The binder covers a largely helical surface of a DUF6998 domain-containing protein from Acetobacteraceae. Isoleucine, leucine, methionine and tyrosine side chains form a nonpolar patch there, bordered by charged residues, a strand and an asparagine-rich loop.

Target sequence: MALSQIQVIRSLGDALGWLEKEIQWGVNPAELRHLTGRIGELYVAMKTRGQMAPEVNQKGYDVVSAEGEQISVKTITSTQHVRFNRNTFDVVHRVVVLRLNFDDDDISIEEVADMSSSDFRLLCREGEGVYTYSPRQQKVSVPIHDQGVVREASYGAYKVIEYESGTIQVEKDGIPERITKPALRELATSLSVSLFNNTGNKRNTRQLGSEVISAIKALEKP

Starting design, a three-helix minibinder of 63 residues: NESEIDKESSEEILDILTSVLERILPHSTNPELREKLQKLIQSYAENGNEFDEEAFYELFDSI

A model of the two together, with the target as the first chain:
């Protein structure tokens, strides 16, 4: 069944919202492989103006682009190796490998690879029935004490700080909060900053922090 | 009434697309991507939430 691009985009939004809620409940992302895999497939379908493959399993590909490319999509979180079935790889025209990164309960999407299957195969180690790709390690984040401050604002006992990486920190009475999101939400409520975006999902820490800083600065303008 | 539904759908879609692009931005080395996204968001705020699909997909082509 072919989905419109609008339906693909909405499905992606819903899946991302669900993943964010599961992470907020403390679920390990490795236990959510079906959800993260689906997110990756929907992202590639949206990116390529394409469609989900009509059948699940044993085809070797997950998405068909608007130009008819049969695309294998792999989505990883902490996995160091990605495996492809050699017996079905001949039907694959393009490979996309995505990594979902989880920093401070924020989700980011990294395109690790997007290339023709013939080029991708050159990066793989060949085994019995399998091609194995070893993506590069995720870059180690710079500790916030080694980062510059991009913006900051104070409101009452609170100080909200945005660092170069986009990381948000909240201090109360000069003491950094161990968990940023609850303190940030309390502050946003006091400032009448919405906790939700237009799709009904909670704003992530970076989005909410940016809005809170802007709201505080608006109050400082006489 | 179709225009009202289409407008509301466009607002929702833009929010989702903006959210997706903001999740990609930390990993992009393309300086034009951030600027183009900011212009798209500003256009949304200034022009009654009219979604420009072609401009959006040009962003993806530049990733």

All structures and binding effects here come from computation, not from measurement. Each variant is made from, and compared with, the best design so far, called the template. Residues belong to the binder unless marked as the target's.

## Variant 1

Methionine goes in place of Val20, threonine in place of Arg23 and tyrosine in place of His27. Val20 rests on target Leu12 and Tyr43. Arg23 forms a salt bridge with target Glu20 and hydrogen bonds to the target's strand, while His27 bonds to target Asn101 and Ser108.

These edits are predicted to weaken binding, and no reliable pose emerges. Lost polar pairings may contribute, but no edit can be singled out.

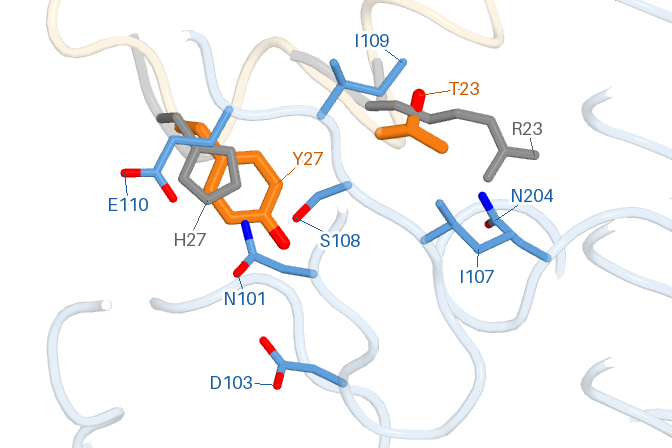
Tyrosine in place of His27 and threonine in place of Arg23, laid onto the template's pose, with old side chains gray, new ones orange and target residues, including Asn101 and Ser108, blue. Only one of the repeated predictions is pictured each time, with dashes for its possible hydrogen bonds; some don't hold up in repeat predictions, and the text doesn't count them.

## Variant 2

This variant has glutamate in place of Asp15, lysine in place of Glu22, isoleucine in place of Arg23 and arginine in place of Tyr57. Asp15 hydrogen bonds to target Asn198, Glu22 grazes target Gln207, Arg23 pairs with target Glu20, and Tyr57 lies against target Arg49.

The combination is computed to be unfavorable. Its placement is uncertain, so repulsion between Arg57 and target Arg49 is only a possibility.

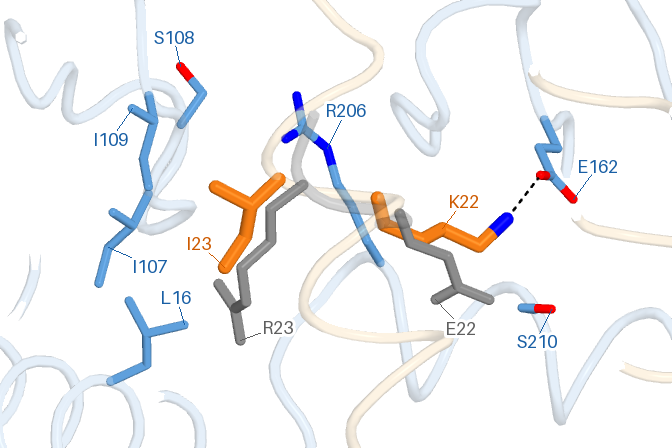
Isoleucine in place of Arg23 and lysine in place of Glu22, with target Leu16, Ile109 and Arg206.

## Variant 3

The edits are valine in place of Ile16, phenylalanine in place of Leu17, leucine in place of Ile24 and aspartate in place of Glu54. Ile16 and Leu17 both meet target Ile9, Ile24 touches target Tyr43, and Glu54 brushes target Arg49.

Together they are predicted to destabilize the complex, leaving no dependable pose. Each edit keeps its chemical class, which suggests that shape matters too.

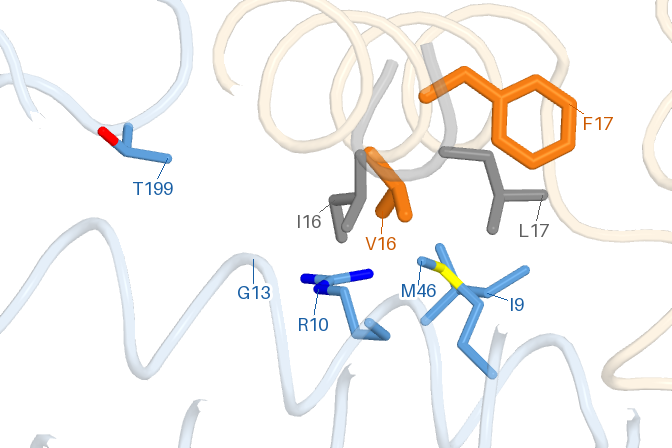
Valine in place of Ile16 and phenylalanine in place of Leu17, with target Ile9, Arg10 and Met46.

## Variant 4

Lysine stands in place of Ile13, which nestles against target Ile6, Ile9 and Arg10, and glutamate in place of Ile63, which has no lasting target contact.

Weaker binding is predicted, and the binder cannot be placed with confidence. Lysine plausibly fits poorly between nonpolar side chains and a positive arginine.

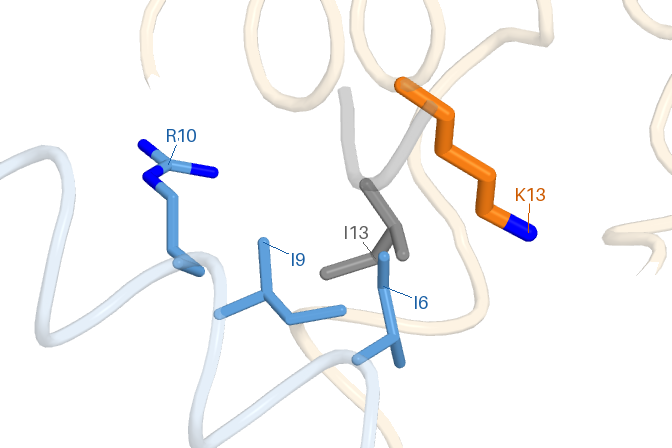
Lysine in place of Ile13, with target Ile6, Ile9 and Arg10.

## Variant 5

Here proline is in place of Asp15, the partner of target Asn198, and asparagine in place of Phe60, which covers target Tyr43, Met46 and Lys47.

Predicted binding is essentially unchanged, and the template stays. In a shifted pose, Pro15 only skims target Asn198, while Asn60 hydrogen bonds to the backbone of target Lys47. New contacts may offset the losses, and neither original side chain seems indispensable.

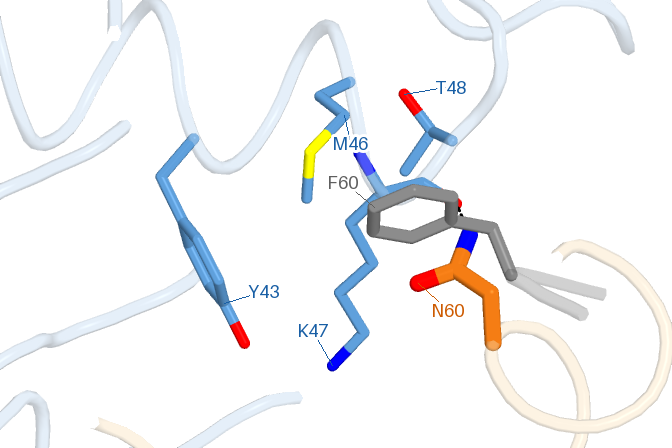
Asparagine in place of Phe60, with target Tyr43, Met46 and Lys47.

## Variant 6

Methionine goes in place of Glu8, which has no steady partner on the target, and leucine in place of Glu22, which just reaches target Gln207.

The pair is predicted to strengthen binding greatly, and this variant becomes the template. Met8 lies against target Ile6 and Arg10, and Leu22 against target Arg206 and Gln207. The pose shifts, adding contacts between the first helix and target Asn197 and Asn198. Arginine and glutamine have hydrocarbon stems that probably welcome nonpolar neighbours, though each edit's share is unknown.

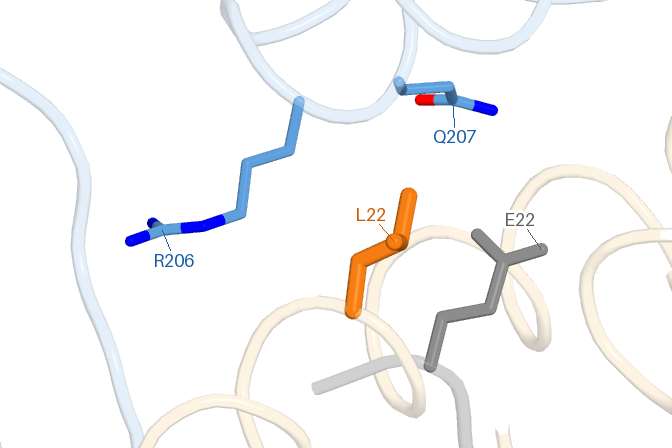
Leucine in place of Glu22, with target Arg206 and Gln207.

## Variant 7

The edits put histidine in place of Glu12, glutamine in place of His27 and aspartate in place of Thr29. Glu12 touches target Asn198, His27 hydrogen bonds to target Asn101 and Ser108, and Thr29 has no stable target contact.

This set is computed to be strongly unfavorable. Gln27 keeps only the bond to target Ser108, neither His12 nor Asp29 engages the target, and Met8 leaves target Ile6. These losses apparently outweigh contacts gained elsewhere.

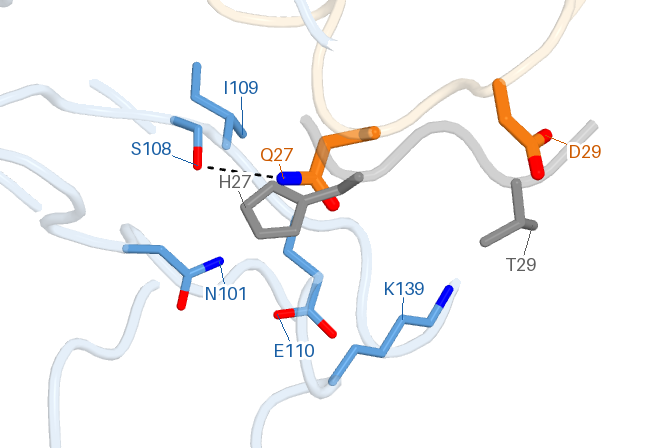
Glutamine in place of His27 and aspartate in place of Thr29, with target Asn101, Ser108 and Glu110.

## Variant 8

Valine appears in place of both Glu12 and Tyr57, phenylalanine in place of Leu25 and serine in place of Glu58. Glu12 meets target Asn198 and Leu25 target Ser165. Tyr57 hydrogen bonds to the target's Gln5 and Met46 backbone, while Glu58 holds no target contact.

A large destabilization is predicted, with no trustworthy pose. One likely factor is that valine lacks tyrosine's reach and hydroxyl group.

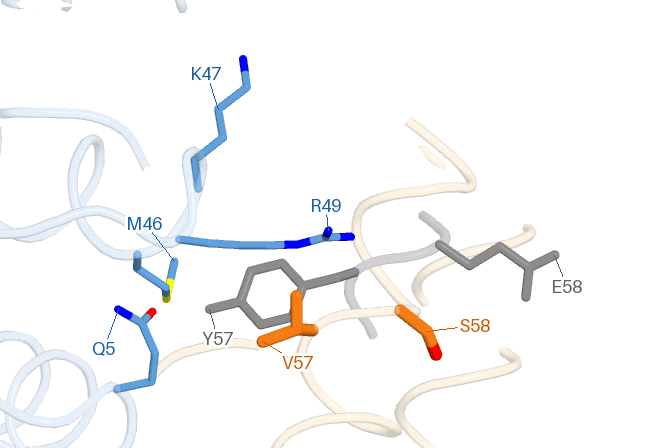
Valine in place of Tyr57 and serine in place of Glu58, with target Gln5, Met46 and Arg49.

## Variant 9

This variant carries valine in place of Ile13, isoleucine in place of Leu22, threonine in place of Glu46 and phenylalanine in place of the unengaged Ile63. Ile13 touches target Ile6, Leu22 spans target Arg206 and Gln207, and Glu46 pairs with target Arg151.

Binding is predicted to weaken sharply. Of the new residues, only Ile22 steadily touches the target, at its Gln207. Shorter reach at positions 13 and 22, along with the missing salt bridge, could explain the decline.

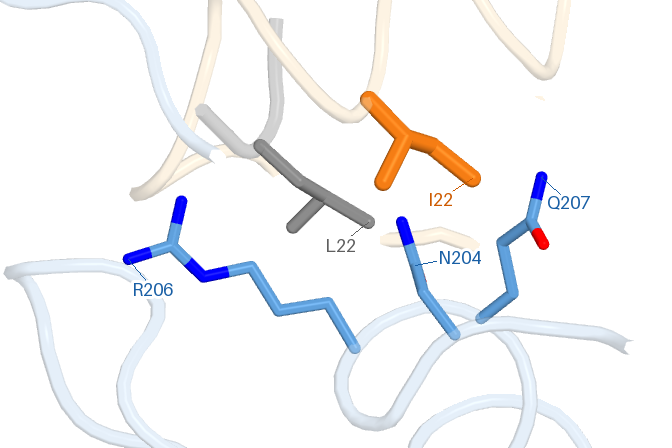
Isoleucine in place of Leu22, with target Asn204, Arg206 and Gln207.

## Variant 10

Leucine goes in place of both Glu11 and Arg23, serine in place of Thr18 and histidine in place of Leu22. Glu11 has a backbone hydrogen bond with target Asn198, and Arg23 pairs with target Glu20. Thr18 grazes target Gln207, on which Leu22 rests.

The result is computed to be highly unfavorable. His22 keeps leucine's partners, Leu11 and Ser18 stay by their old neighbours, and Leu23 fits against the target's Leu16, Tyr43 and strand. That packing may not repay the lost salt bridge and Met8's departure from target Arg10.

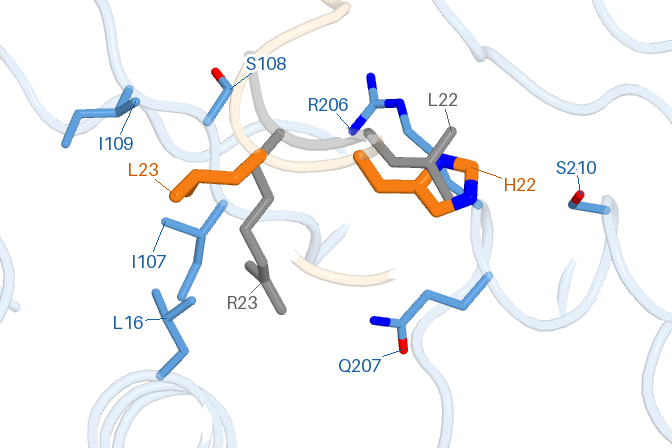
Leucine in place of Arg23 and histidine in place of Leu22, with target Leu16, Ile109, Arg206 and Gln207.

## Variant 11

The edits are leucine in place of Ile16, phenylalanine in place of Leu25, glutamate in place of Asn30 and valine in place of Leu59. Ile16 sits on target Ile9, Gly13 and Thr199, and Leu25 on target Ser165. The other two lack steady target contacts.

They are predicted to stabilize the complex, and all four enter the template. Leu16 meets target Ile9 and Arg10 in a shifted pose, where Ile24 gains target Met46 and Glu53 gains target Gln5. This resettling may help, but the contacts explain the gain poorly: Phe25 and Val59 are unengaged, Arg23 loses some strand contacts, and Glu30 approaches the like charge of target Glu211.

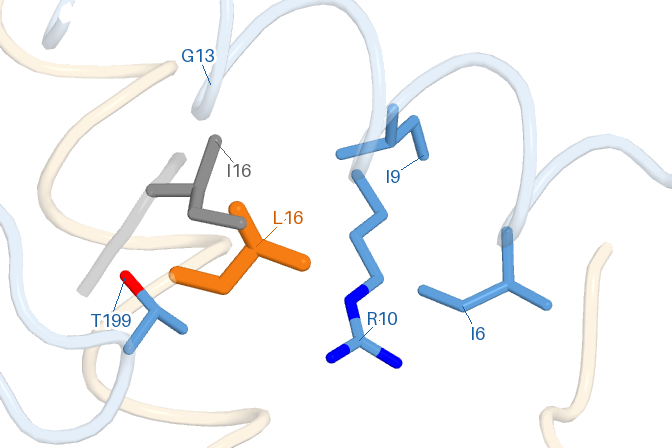
Leucine in place of Ile16, with target Ile9, Arg10, Gly13 and Thr199.

## Variant 12

Phenylalanine stands in place of Leu17, leucine in place of Val20 and aspartate in place of Glu53. The old residues touch the target's Ile9, Leu12 and Gln5, respectively.

These edits are predicted to weaken binding substantially. All three keep those partners, and Phe17 adds target Ile6, but Asp53 loses a hydrogen bond to the backbone of target Gln5, and Tyr57 stops resting on that residue. Extra bulk on the first helix or the shorter acid may loosen the third helix's fit.

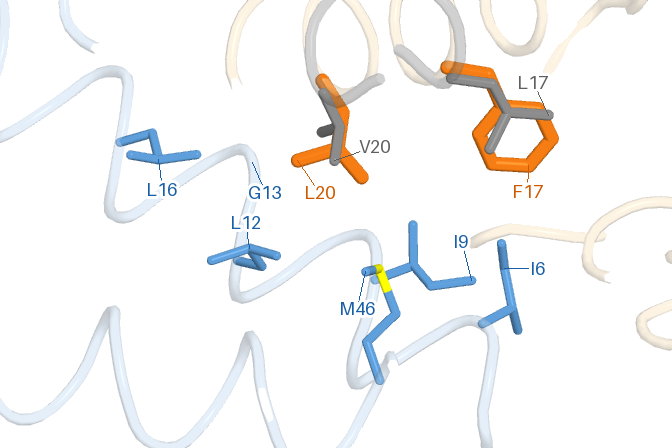
Leucine in place of Val20 and phenylalanine in place of Leu17, with target Ile6, Ile9 and Leu12.

## Variant 13

Asparagine goes in place of Glu11, which leans on target Asn198, and tyrosine in place of Pro26, whose backbone hydrogen bonds to target Arg206.

The pair is computed to be very unfavorable, and no clear pose is found. Proline restricts the backbone, so its removal may relax a loop shaped to meet the target.

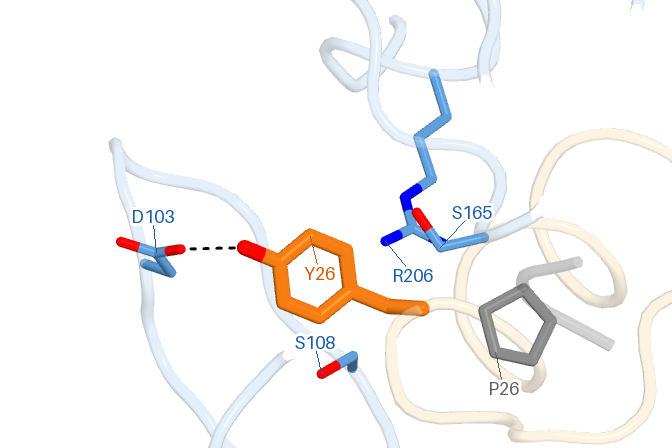
Tyrosine in place of Pro26, with target Ser108, Ser165 and Arg206.

## Variant 14

This variant has glycine in place of Arg23, which engages target Leu16, Glu20 and Ile109, and methionine in place of Phe56, which touches target Ile9.

The complex is predicted to be much less stable. Met56 still reaches target Ile9, but Gly23 merely brushes target Ile107 and Asn204. Glycine cannot form the salt bridge, and its flexibility may also fray the helix end.

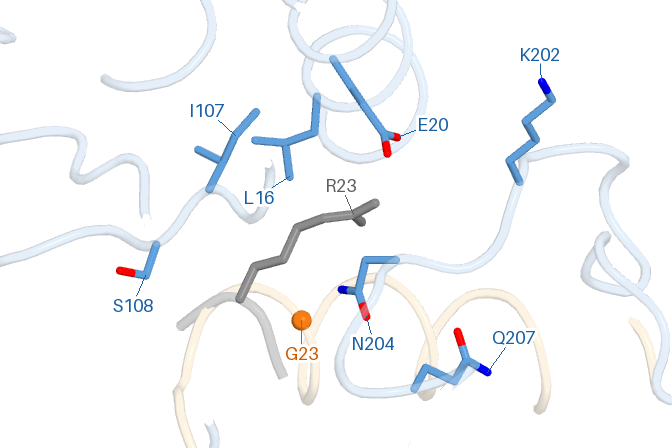
Glycine in place of Arg23, with target Leu16, Glu20, Ile107 and Asn204.

## Variant 15

The edits put alanine in place of Ile5, aspartate in place of Glu54 and tyrosine in place of Phe60. Ile5 has no lasting target contact, Glu54 pairs with target Arg49, and Phe60 rests on target Met46.

The set is computed to be favorable and joins the template. Asp54 and Tyr60 keep the same partners, and Ala5 lightly touches target Arg10. Such similar contacts leave the gain unexplained.

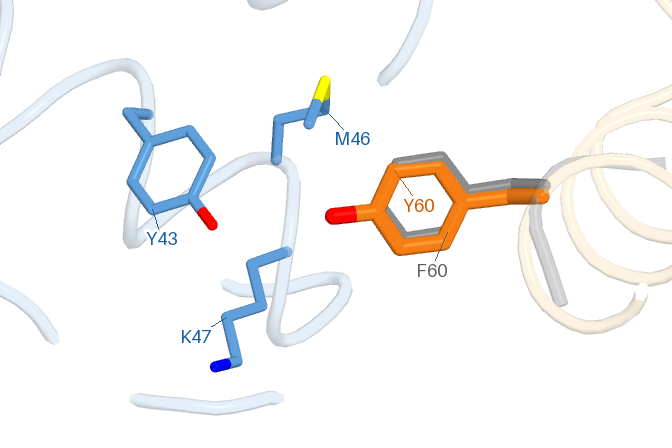
Tyrosine in place of Phe60, with target Tyr43, Met46 and Lys47.

## Variant 16

Phenylalanine goes in place of Leu22, glutamate in place of both Arg23 and Asp54, and glycine in place of Glu30. Leu22 covers target Arg206 and Gln207, the latter also touched by Glu30. Arg23 and Asp54 pair with the target's Glu20 and Arg49, respectively.

The edits are predicted to destabilize the complex severely. Glu54 keeps its salt bridge, Gly30 hardly meets the target, and Phe22 loses target Arg206. Glu23 hydrogen bonds to target Asn204 but sits close to target Glu20, probably turning attraction into repulsion.

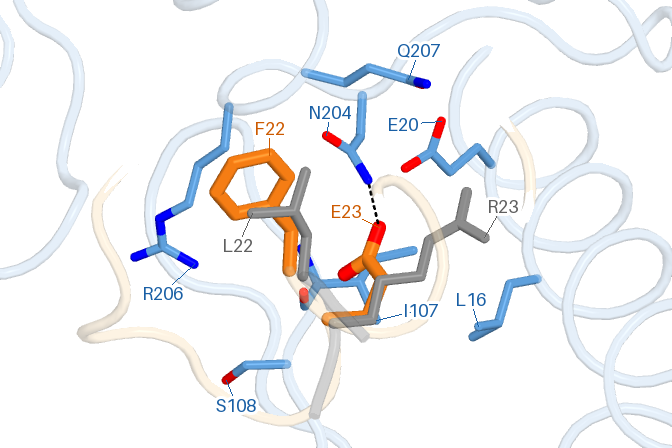
Glutamate in place of Arg23 and phenylalanine in place of Leu22, with target Glu20, Asn204 and Gln207.

The best design overall is variant 15, which also carries the edits of variants 6 and 11 and is predicted to bind far more strongly than the start, with a confidently modelled interface.

Final sequence: NESEADKMSSEEILDLLTSVLLRIFPHSTEPELREKLQKLIQSYAENGNEFDEDAFYEVYDSI

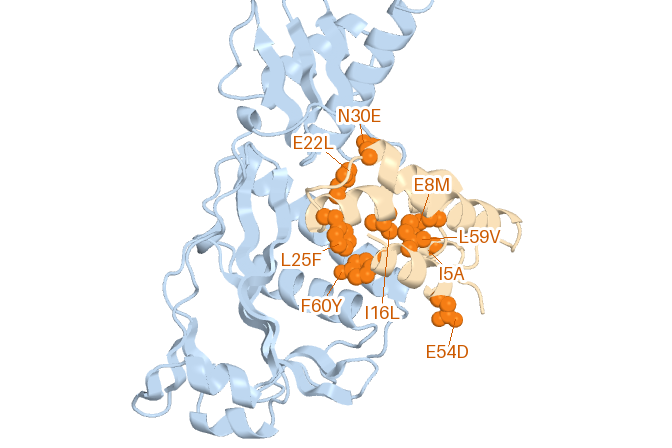
The final complex, with the target pale blue, the binder pale orange and side chains that differ from the start as orange spheres.

Against this target, the predictions favor closely fitted nonpolar side chains: Met8, Ile13, Leu16, Leu17, Phe51 and Phe56 around the target's Ile6, Ile9 and Arg10, Ile24 on its Tyr43 and Met46, and Leu22 across its Arg206 and Gln207. They also favor complementary polar groups, with Arg23 opposite target Glu20, acids at 53 and 54 by target Arg49, and Tyr57 bonding to the target's Gln5 and Met46 backbone. Pro26 and His27 seem worth keeping, while positions 15 and 60 look more tolerant.

Because edits always come in groups, each preference is an inference. The most consistent warning is against replacing Arg23, since every variant that does so is predicted to bind more weakly. The predictions likewise discourage charge or a shorter side chain at 13, extra bulk at 17 and 20, and giving up Leu22 or Tyr57.